The nanobody in this series covers a largely helical surface of a bacterial protein containing a phosphotyrosine protein phosphatase I domain. Alanine, leucine and proline side chains give the patch a nonpolar character, with charged residues set among them. All the structures are modeled, so read every effect on binding as a prediction, not a measurement.

The target sequence: MTNLLFICSRNQWRSPTAEMIWRRRPGFAARSAGTSPNARKPVSPADIRWADVILVMERKHQQRLLAQFARLLEHKRLHVLDIPDDYHYMDPELVLILEAAVAPHLAQEP

The starting nanobody: AVQLQASGGGFVQPGGSLRLSCAASGFTSRPDATGWFRQAPGKEREFVSAILSMFGFMYYADSVKGRFTISRDNSKNTVYLQMNSLRAEDTATYYCAAVFKDSETGGLKIYWGQGTQVTVSS

Predicted starting complex, target first:
């Protein structure tokens, strides 16, 4: 079981879409959160501790997490997906882009 | 420049089959994902199926599961959509799209092909 945490700013469109996709995948659990204090679900220390892999939509989200949670992130896998804020929740284009962006970061050991 | 060419549409009776092709040209690398979408008149474009380069994962909309099969021929840089047991509600313009890494931003970007018409009518 691999615990995936998806992060964008407001947790309205990009990160909830990613959560919906991966929470239905065998072998994965998924959560999503936002870096903004005004997000639908602001990211918490508990989310970070729970995650095996953290996937942020943009570099600014990485920087915000490091600024707030540096100690918790010292040994966490964190990857930047470079997915712009151009999509609404469950947009078919966003689904395709998320599938392509996330796959390279998922561990696959033989 | 990346160009996508979708083909293989046509008229078919209910219960019939068609095979759509999405050929990519002008590429510098393989796409990270290729997907099929469709749009009927007066409706929003909807996801049909996708295949990823990584691990070969394949995904289908619930409305087409068990009837449509996506596949890839790497030697031809072509993705296929085999459509079986076609129904009137499958009538739409079908589009392929591919995801490539954008060399300017390093992020992923989607590129669209022109559509091919599928009409299922008795």
């Amino acid at each position: 079981m691999t615990n995936l945490l998806f992060i964008c700013s407001r947790n309205q469109w990009r990160s909830p879409t990613a959560e919906m996709i991966w929470r239905r995948r065998p072998g994965f659990a998924a959560r999503s959160a936002g870096t903004s204090p005004n997000a639908r679900k602001p990211v918490s220390p508990a989310d970070i501790r729970w995650a095996d892999v953290i996937l942020v939509m943009e570099r600014k989200h990485q920087q915000r997490l490091l600024a707030q949670f540096a100690r918790l992130l010292e040994h966490k896998r964190l990857h930047v997906l470079d997915i712009p804020d151009d999509y609404h929740y469950m947009d078919p284009e966003l689904v395709l882009i998320l599938e392509a962006a996330v796959a390279p970061h998922l561990a696959q050991e033989p | 420049a990346v160009q996508l060419q979708a083909s293989g549409g046509g008229f078919v009776q209910p219960g019939g089959s068609l095979r759509l092709s999405c050929a990519a040209s002008g590429f510098t690398s393989r796409p990270d994902a290729t997907g099929w979408f469709r749009q009927a008149p007066g409706k929003e474009r909807e996801f049909v199926s996708a295949i990823l380069s990584m691990f070969g994962f394949m995904y289908y909309a619930d409305s087409v599961k068990g009837r449509f099969t996506i596949s890839r021929d790497n030697s031809k840089n072509t993705v296929y959509l085999q459509m079986n047991s076609l129904r009137a509600e499958d009538t739409a313009t079908y589009y392929c799209a591919a995801v490539f890494k954008d060399s300017e931003t390093g992020g992923l970007k989607i590129y669209w092909g022109q559509g091919t018409q599928v009409t299922v009518s008795s």

At the outset, the binder's Ala33 in CDR1, Phe37 in the framework, and Val99 and Ile110 in CDR3 gather around target Leu96. From CDR2, Leu52 meets target Glu99, Met54 meets Pro104, and Tyr59 hydrogen-bonds to Arg25. Every edit is in the binder, and each variant is compared with the current lead, initially this starting design.

Variant 1 combines Phe55 to Asn with Leu108 to Val, and predicted affinity falls sharply. In the lead, Phe55 in CDR2 only grazes target Ala103, while Leu108 in CDR3 rests on target Ala100 and Ala101. The variant cannot be placed reliably on the target. Both edits remove nonpolar surface, a plausible cost, but their effects cannot be separated.

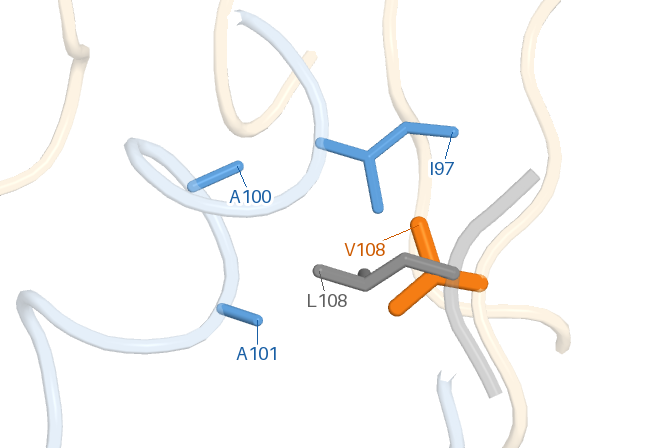
Leu108 to Val, overlaid on the earlier design's pose, with the old side chain gray, the new one orange, and target Ile97, Ala100 and Ala101 blue. Dashes in these pictures mark polar contacts in a single prediction; the text follows the consensus of the predictions, so the two can differ.

Variant 2, Met58 to Thr, is predicted to be neutral. Neither side chain keeps a stable contact with the target from this CDR2 position, which probably explains the indifference. The lead retains Met58.

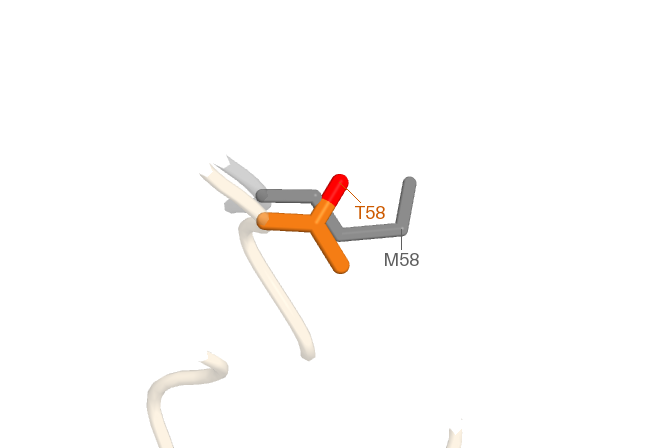
Met58 to Thr, with no target residue near enough to be drawn.

Variant 3 pairs Gly35 to Trp with Leu108 to Tyr and is predicted to be severely damaging. Gly35 in CDR1 sits just within reach of target Leu96, and Leu108 already lies against the helix. No dependable pose emerges with the two aromatic rings installed, and either could be too bulky for its site.

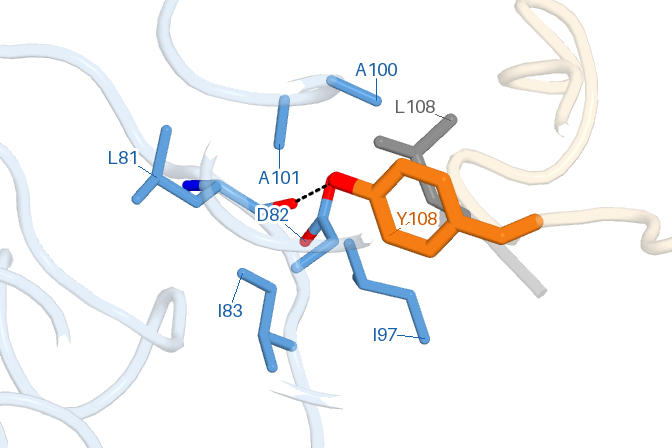
Leu108 to Tyr near target Leu81, Asp82, Ile83, Ile97, Ala100 and Ala101.

In variant 4, Leu108 to Ile, predicted affinity falls. Leucine's packing on target Ala100 and Ala101 gives way to an uncertain binding mode. The two side chains are isomers, so shape is the likely issue: branching next to the backbone may fit this surface poorly.

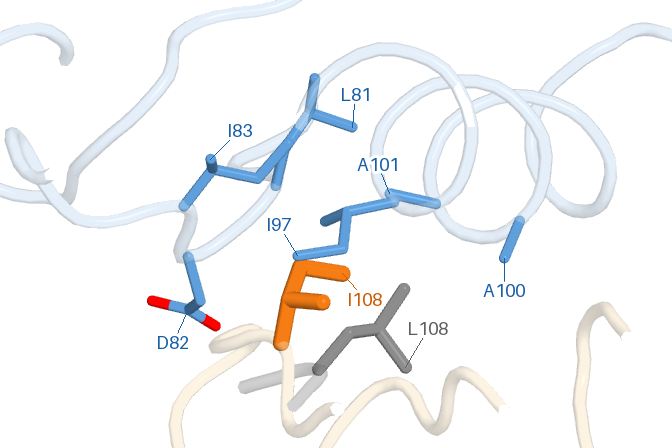
Leu108 to Ile, overlaid on the earlier design's pose, with target residues including Ile97, Ala100 and Ala101.

Ala33 to Val and Phe55 to His make up variant 5, which is predicted to be deleterious. Ala33 normally touches target Leu96, where valine might crowd the fit, and histidine brings a more polar ring toward target Ala103. Without a trustworthy model of the complex, both explanations remain conjecture.

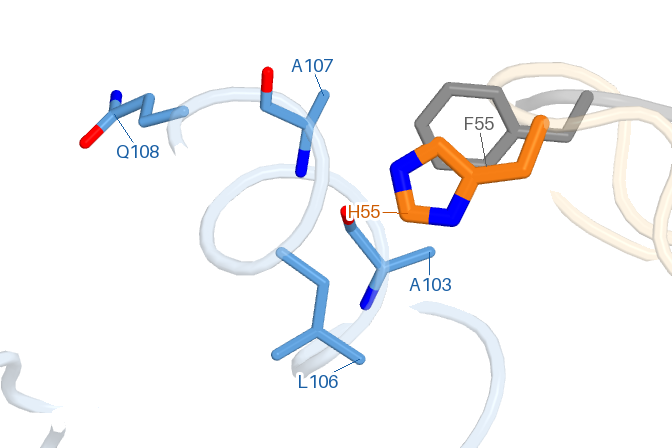
Phe55 to His beside target Ala103, Leu106, Ala107 and Gln108.

Variant 6 carries Ala33 to Ser and Phe55 to Leu, and its predicted affinity falls. Serine adds a hydroxyl where alanine met target Leu96, while leucine gives up the flat ring near target Ala103. The pose is again unresolved, and neither edit can be blamed alone.

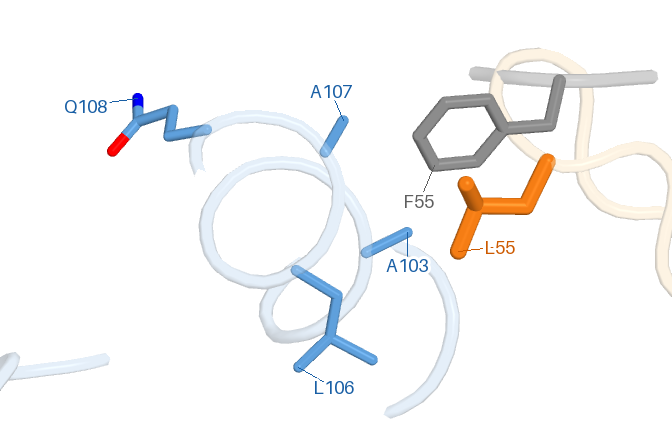
Phe55 to Leu with target Ala103, Leu106, Ala107 and Gln108.

Variant 7, Phe55 to Tyr, is predicted to be tolerated, with no clear change. A glancing contact with target Ala103 is replaced by packing against Ala107. There appears to be room for a hydroxyl on the ring but no reward for it, and the starting design remains the lead.

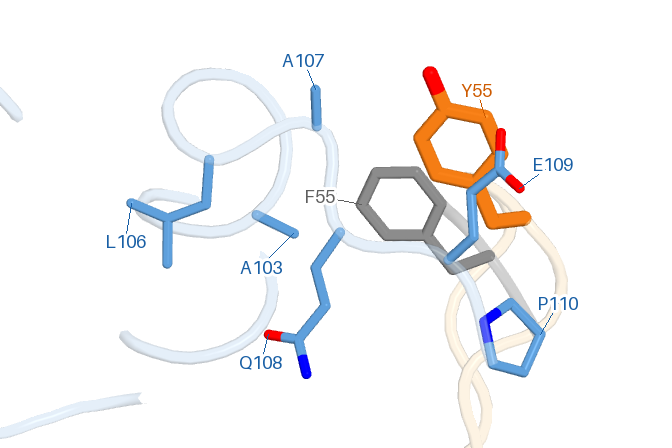
Phe55 to Tyr alongside target Ala103 and Leu106 through Pro110.

With variant 8, Leu52 to Asp, predicted affinity rises sharply. Leu52 lay against target Glu99, and aspartate now puts a negative charge close to that carboxylate, which would ordinarily be unfavorable. Elsewhere, binder Asp32 gains contact with target Ala100, and binder Ala33 with Glu99 and Ala100. Binder Tyr59 leaves target Arg25, and binder Trp112 loses a hydrogen bond to target Glu93. The shorter side chain may let CDR1 settle onto the helix, but the local contacts do not explain so large a gain. This variant becomes the current lead.

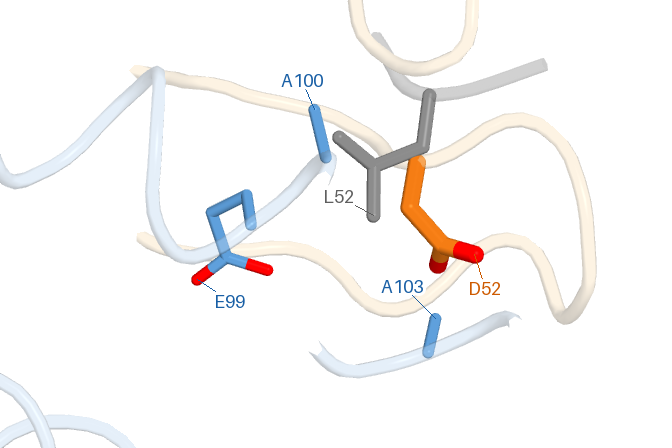
Leu52 to Asp next to target Glu99, Ala100 and Ala103.

Variant 9, Phe57 to Arg, is predicted to be strongly deleterious. In the current lead, this CDR2 ring nestles against target Trp22, Arg25 and Phe28, whereas the variant has no convincing placement. Arginine probably both sacrifices aromatic packing and brings a positive charge too near target Arg25.

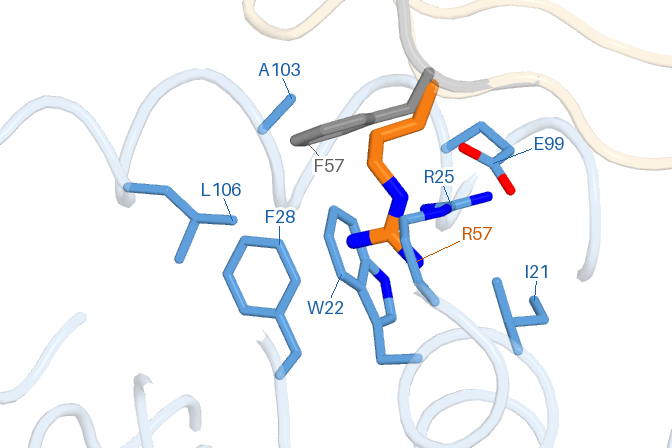
Phe57 to Arg, overlaid on the earlier design's pose, with target residues including Trp22, Arg25 and Phe28.

Met54 to Val, variant 10, is predicted to be beneficial. Valine covers the same target residues as methionine, Ala103 and Pro104. Next door, binder Phe55 gains contact with target Trp22, although binder Asp62 loses a salt bridge to target Arg24. A less flexible side chain may help seat the loop, but the unchanged local contacts leave the cause open. Val54 joins Asp52 in the current lead.

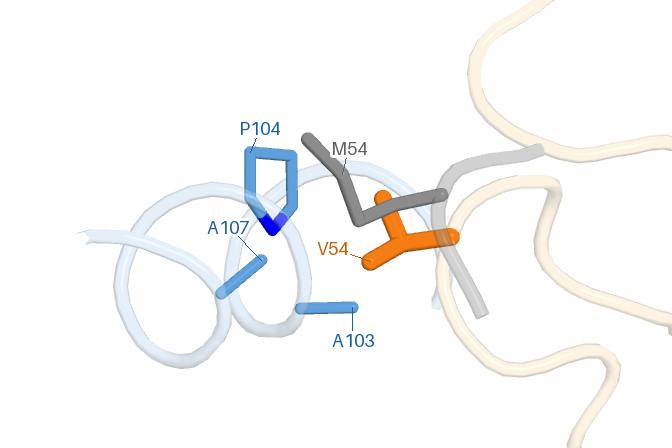
Met54 to Val facing target Ala103, Pro104 and Ala107.

Variant 11 combines Val54 to Trp with Met58 to Thr and is predicted to be advantageous. Tryptophan keeps target Ala103 and Pro104 and extends to Ala107, while position 58 only brushes target Arg25 before and after. Binder Phe37, Asp52 and Phe55 also pick up target Glu93, Ala103 and Phe28, respectively. A broad indole suits a helix face made of small nonpolar residues, and Met58 to Thr alone was neutral, so Trp54 is the likelier contributor, though that comparison used an earlier lead. Both edits are carried forward.

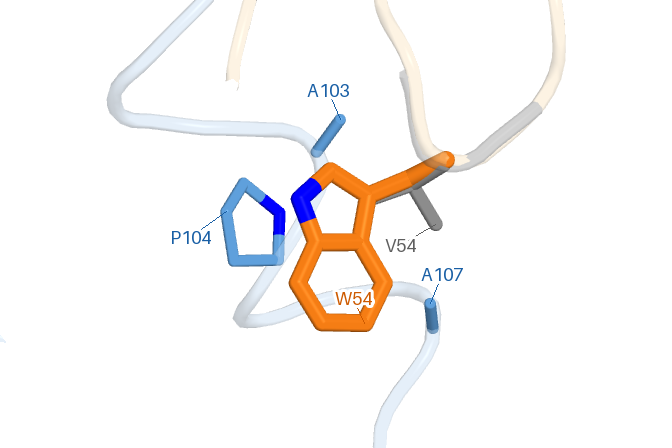
Val54 to Trp against target Ala103, Pro104 and Ala107.

In variant 12, Ala33 to Gly with Phe57 to Gly, predicted affinity falls steeply. Ala33's packing on target Glu99 and Ala100, and Phe57's on Trp22, Arg25 and Phe28, give way to marginal contacts. Binder Phe55 also loses target Trp22 and Phe28, and binder Tyr59 loses Met90. New interactions, including a salt bridge from binder Asp52 to target Arg25, do not compensate. The two glycines probably leave gaps and loosen their loops.

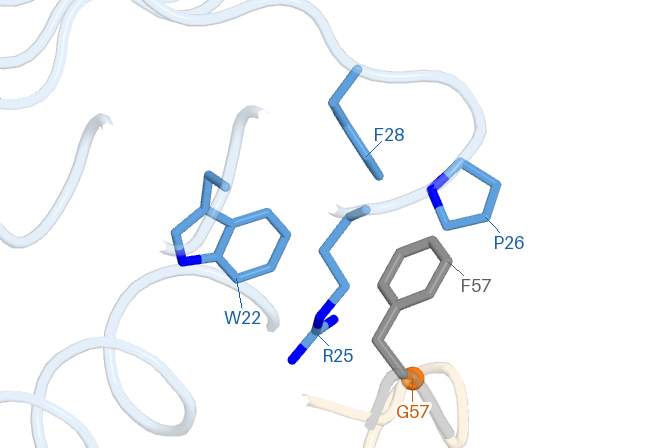
Phe57 to Gly near target Trp22, Arg25, Pro26 and Phe28.

Variant 13, Tyr59 to Trp, is predicted to be damaging. In the current lead, tyrosine spans target Ile21, Met90 and Val95, of which tryptophan retains only Val95. Binder Ile110 gains target Leu96, but binder Ala33, Phe47 and Asp52 lose target Glu99, Val95 and Ala103, respectively. The larger ring seems to fit poorly and to shift the surrounding interface.

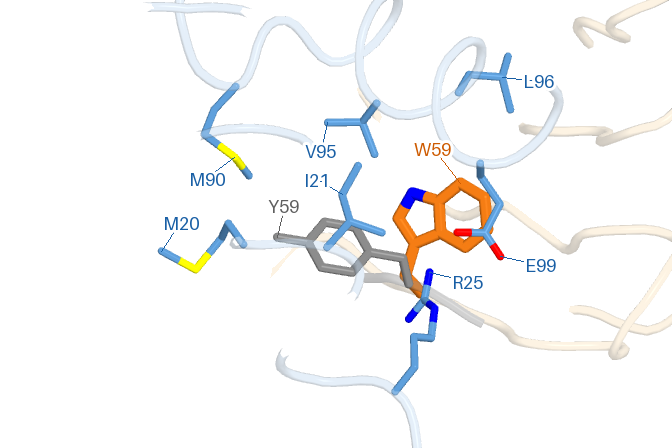
Tyr59 to Trp among target residues including Ile21, Met90 and Val95.

For variant 14, Ala50 to Thr, predicted affinity is essentially unchanged. Alanine scarcely reaches target Leu96 and Glu99 from CDR2, whereas threonine lies against both and hydrogen-bonds to Glu99. Binder Phe37 meanwhile loses target Glu93. The new bond may only repay the cost of stripping water from its polar partners, and the lead keeps Ala50.

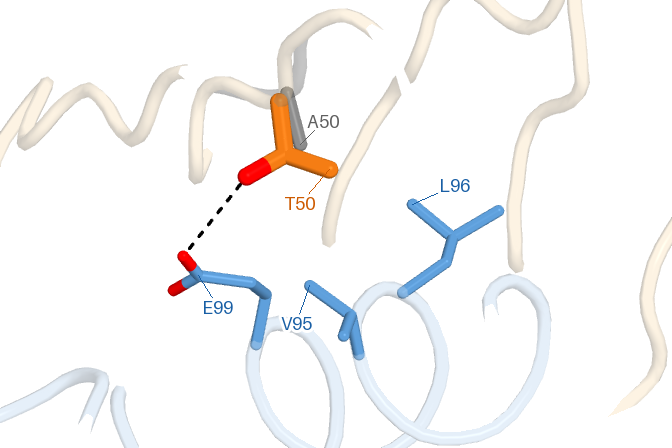
Ala50 to Thr beside target Val95, Leu96 and Glu99.

Variant 15, Leu108 to Met, is predicted to be neutral. Both side chains cover target Ile97, Ala100 and Ala101. Like leucine, methionine is aliphatic and unbranched next to the backbone, which may be why it is accommodated where isoleucine, in an earlier lead, was not. Leu108 stays.

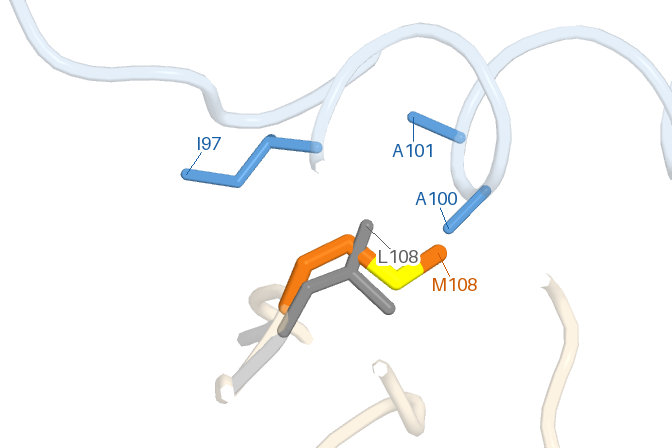
Leu108 to Met over target Ile97, Ala100 and Ala101.

Variant 16 joins Ala33 to Gly with Phe57 to Trp, a pair predicted to be deleterious. Tryptophan holds target Trp22, Arg25 and Phe28 and adds Ala103 and Leu106, but Gly33 merely skims target Ala100. Binder Thr58 gains a backbone hydrogen bond to target Arg25, and binder Asp62 regains its salt bridge to Arg24. As in variant 12, however, binder Phe55 loses target Trp22 and Phe28, and binder Tyr59 loses Met90. The missing methyl, the altered ring or both could be responsible, and neither edit is kept.

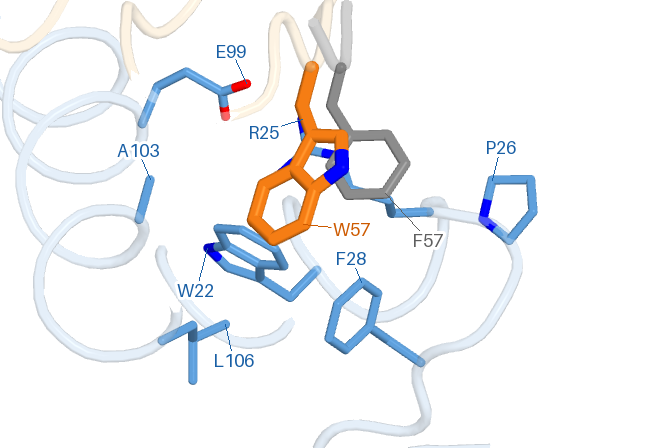
Phe57 to Trp with target residues including Trp22, Arg25, Phe28, Ala103 and Leu106.

The best design overall is variant 11, with a predicted affinity far above that of the start. Its net edits, all in CDR2, are Leu52 to Asp, Met54 to Trp and Met58 to Thr, and its interface is modeled with confidence.

Its sequence: AVQLQASGGGFVQPGGSLRLSCAASGFTSRPDATGWFRQAPGKEREFVSAIDSWFGFTYYADSVKGRFTISRDNSKNTVYLQMNSLRAEDTATYYCAAVFKDSETGGLKIYWGQGTQVTVSS

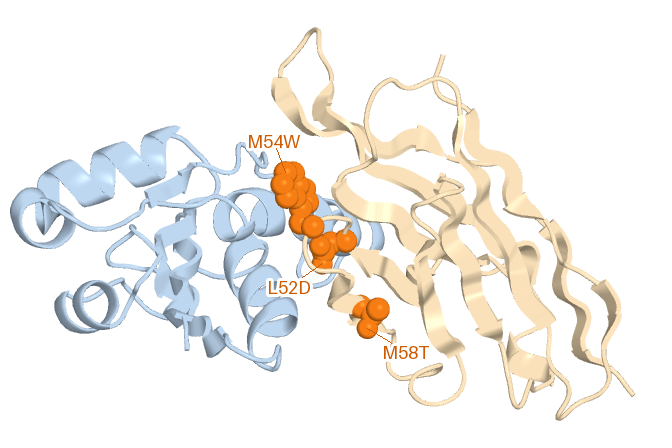
The whole final complex, with the target pale blue, the binder pale orange, and side chains that differ from the start as orange spheres.

The predictions favor a binder that lays nonpolar side chains along the target's helical stretch from Pro92 to Ala107. At one end, binder Phe37, Phe47, Ile110 and Trp112 cover target Pro92, Glu93, Val95, Leu96 and Ile97, and binder Arg45 forms a salt bridge with Glu93. In the middle, binder Asp32, Ala33, Val99 and Leu108 surround target Ala100, with leucine or methionine suiting position 108. Aspartate is strongly preferred over leucine at binder position 52, despite the nearby target Glu99.

The rest is carried by the binder's CDR2 aromatics. The models favor tryptophan at 54 over target Ala103, Pro104 and Ala107, phenylalanines at 55 and 57 against target Trp22 and Phe28, and tyrosine at 59 across target Ile21, Met90 and Val95. Tyrosine also serves at 55 in the starting design. They disfavor arginine at 57, tryptophan at 59 and isoleucine at 108. With less certainty, since these edits came in pairs, they also argue against replacing Ala33, adding bulk at Gly35, losing the benzene ring at 55, putting glycine or tryptophan at 57, or putting valine or tyrosine at 108. An added hydrogen bond or salt bridge brings no predicted gain here when existing packing is lost along with it.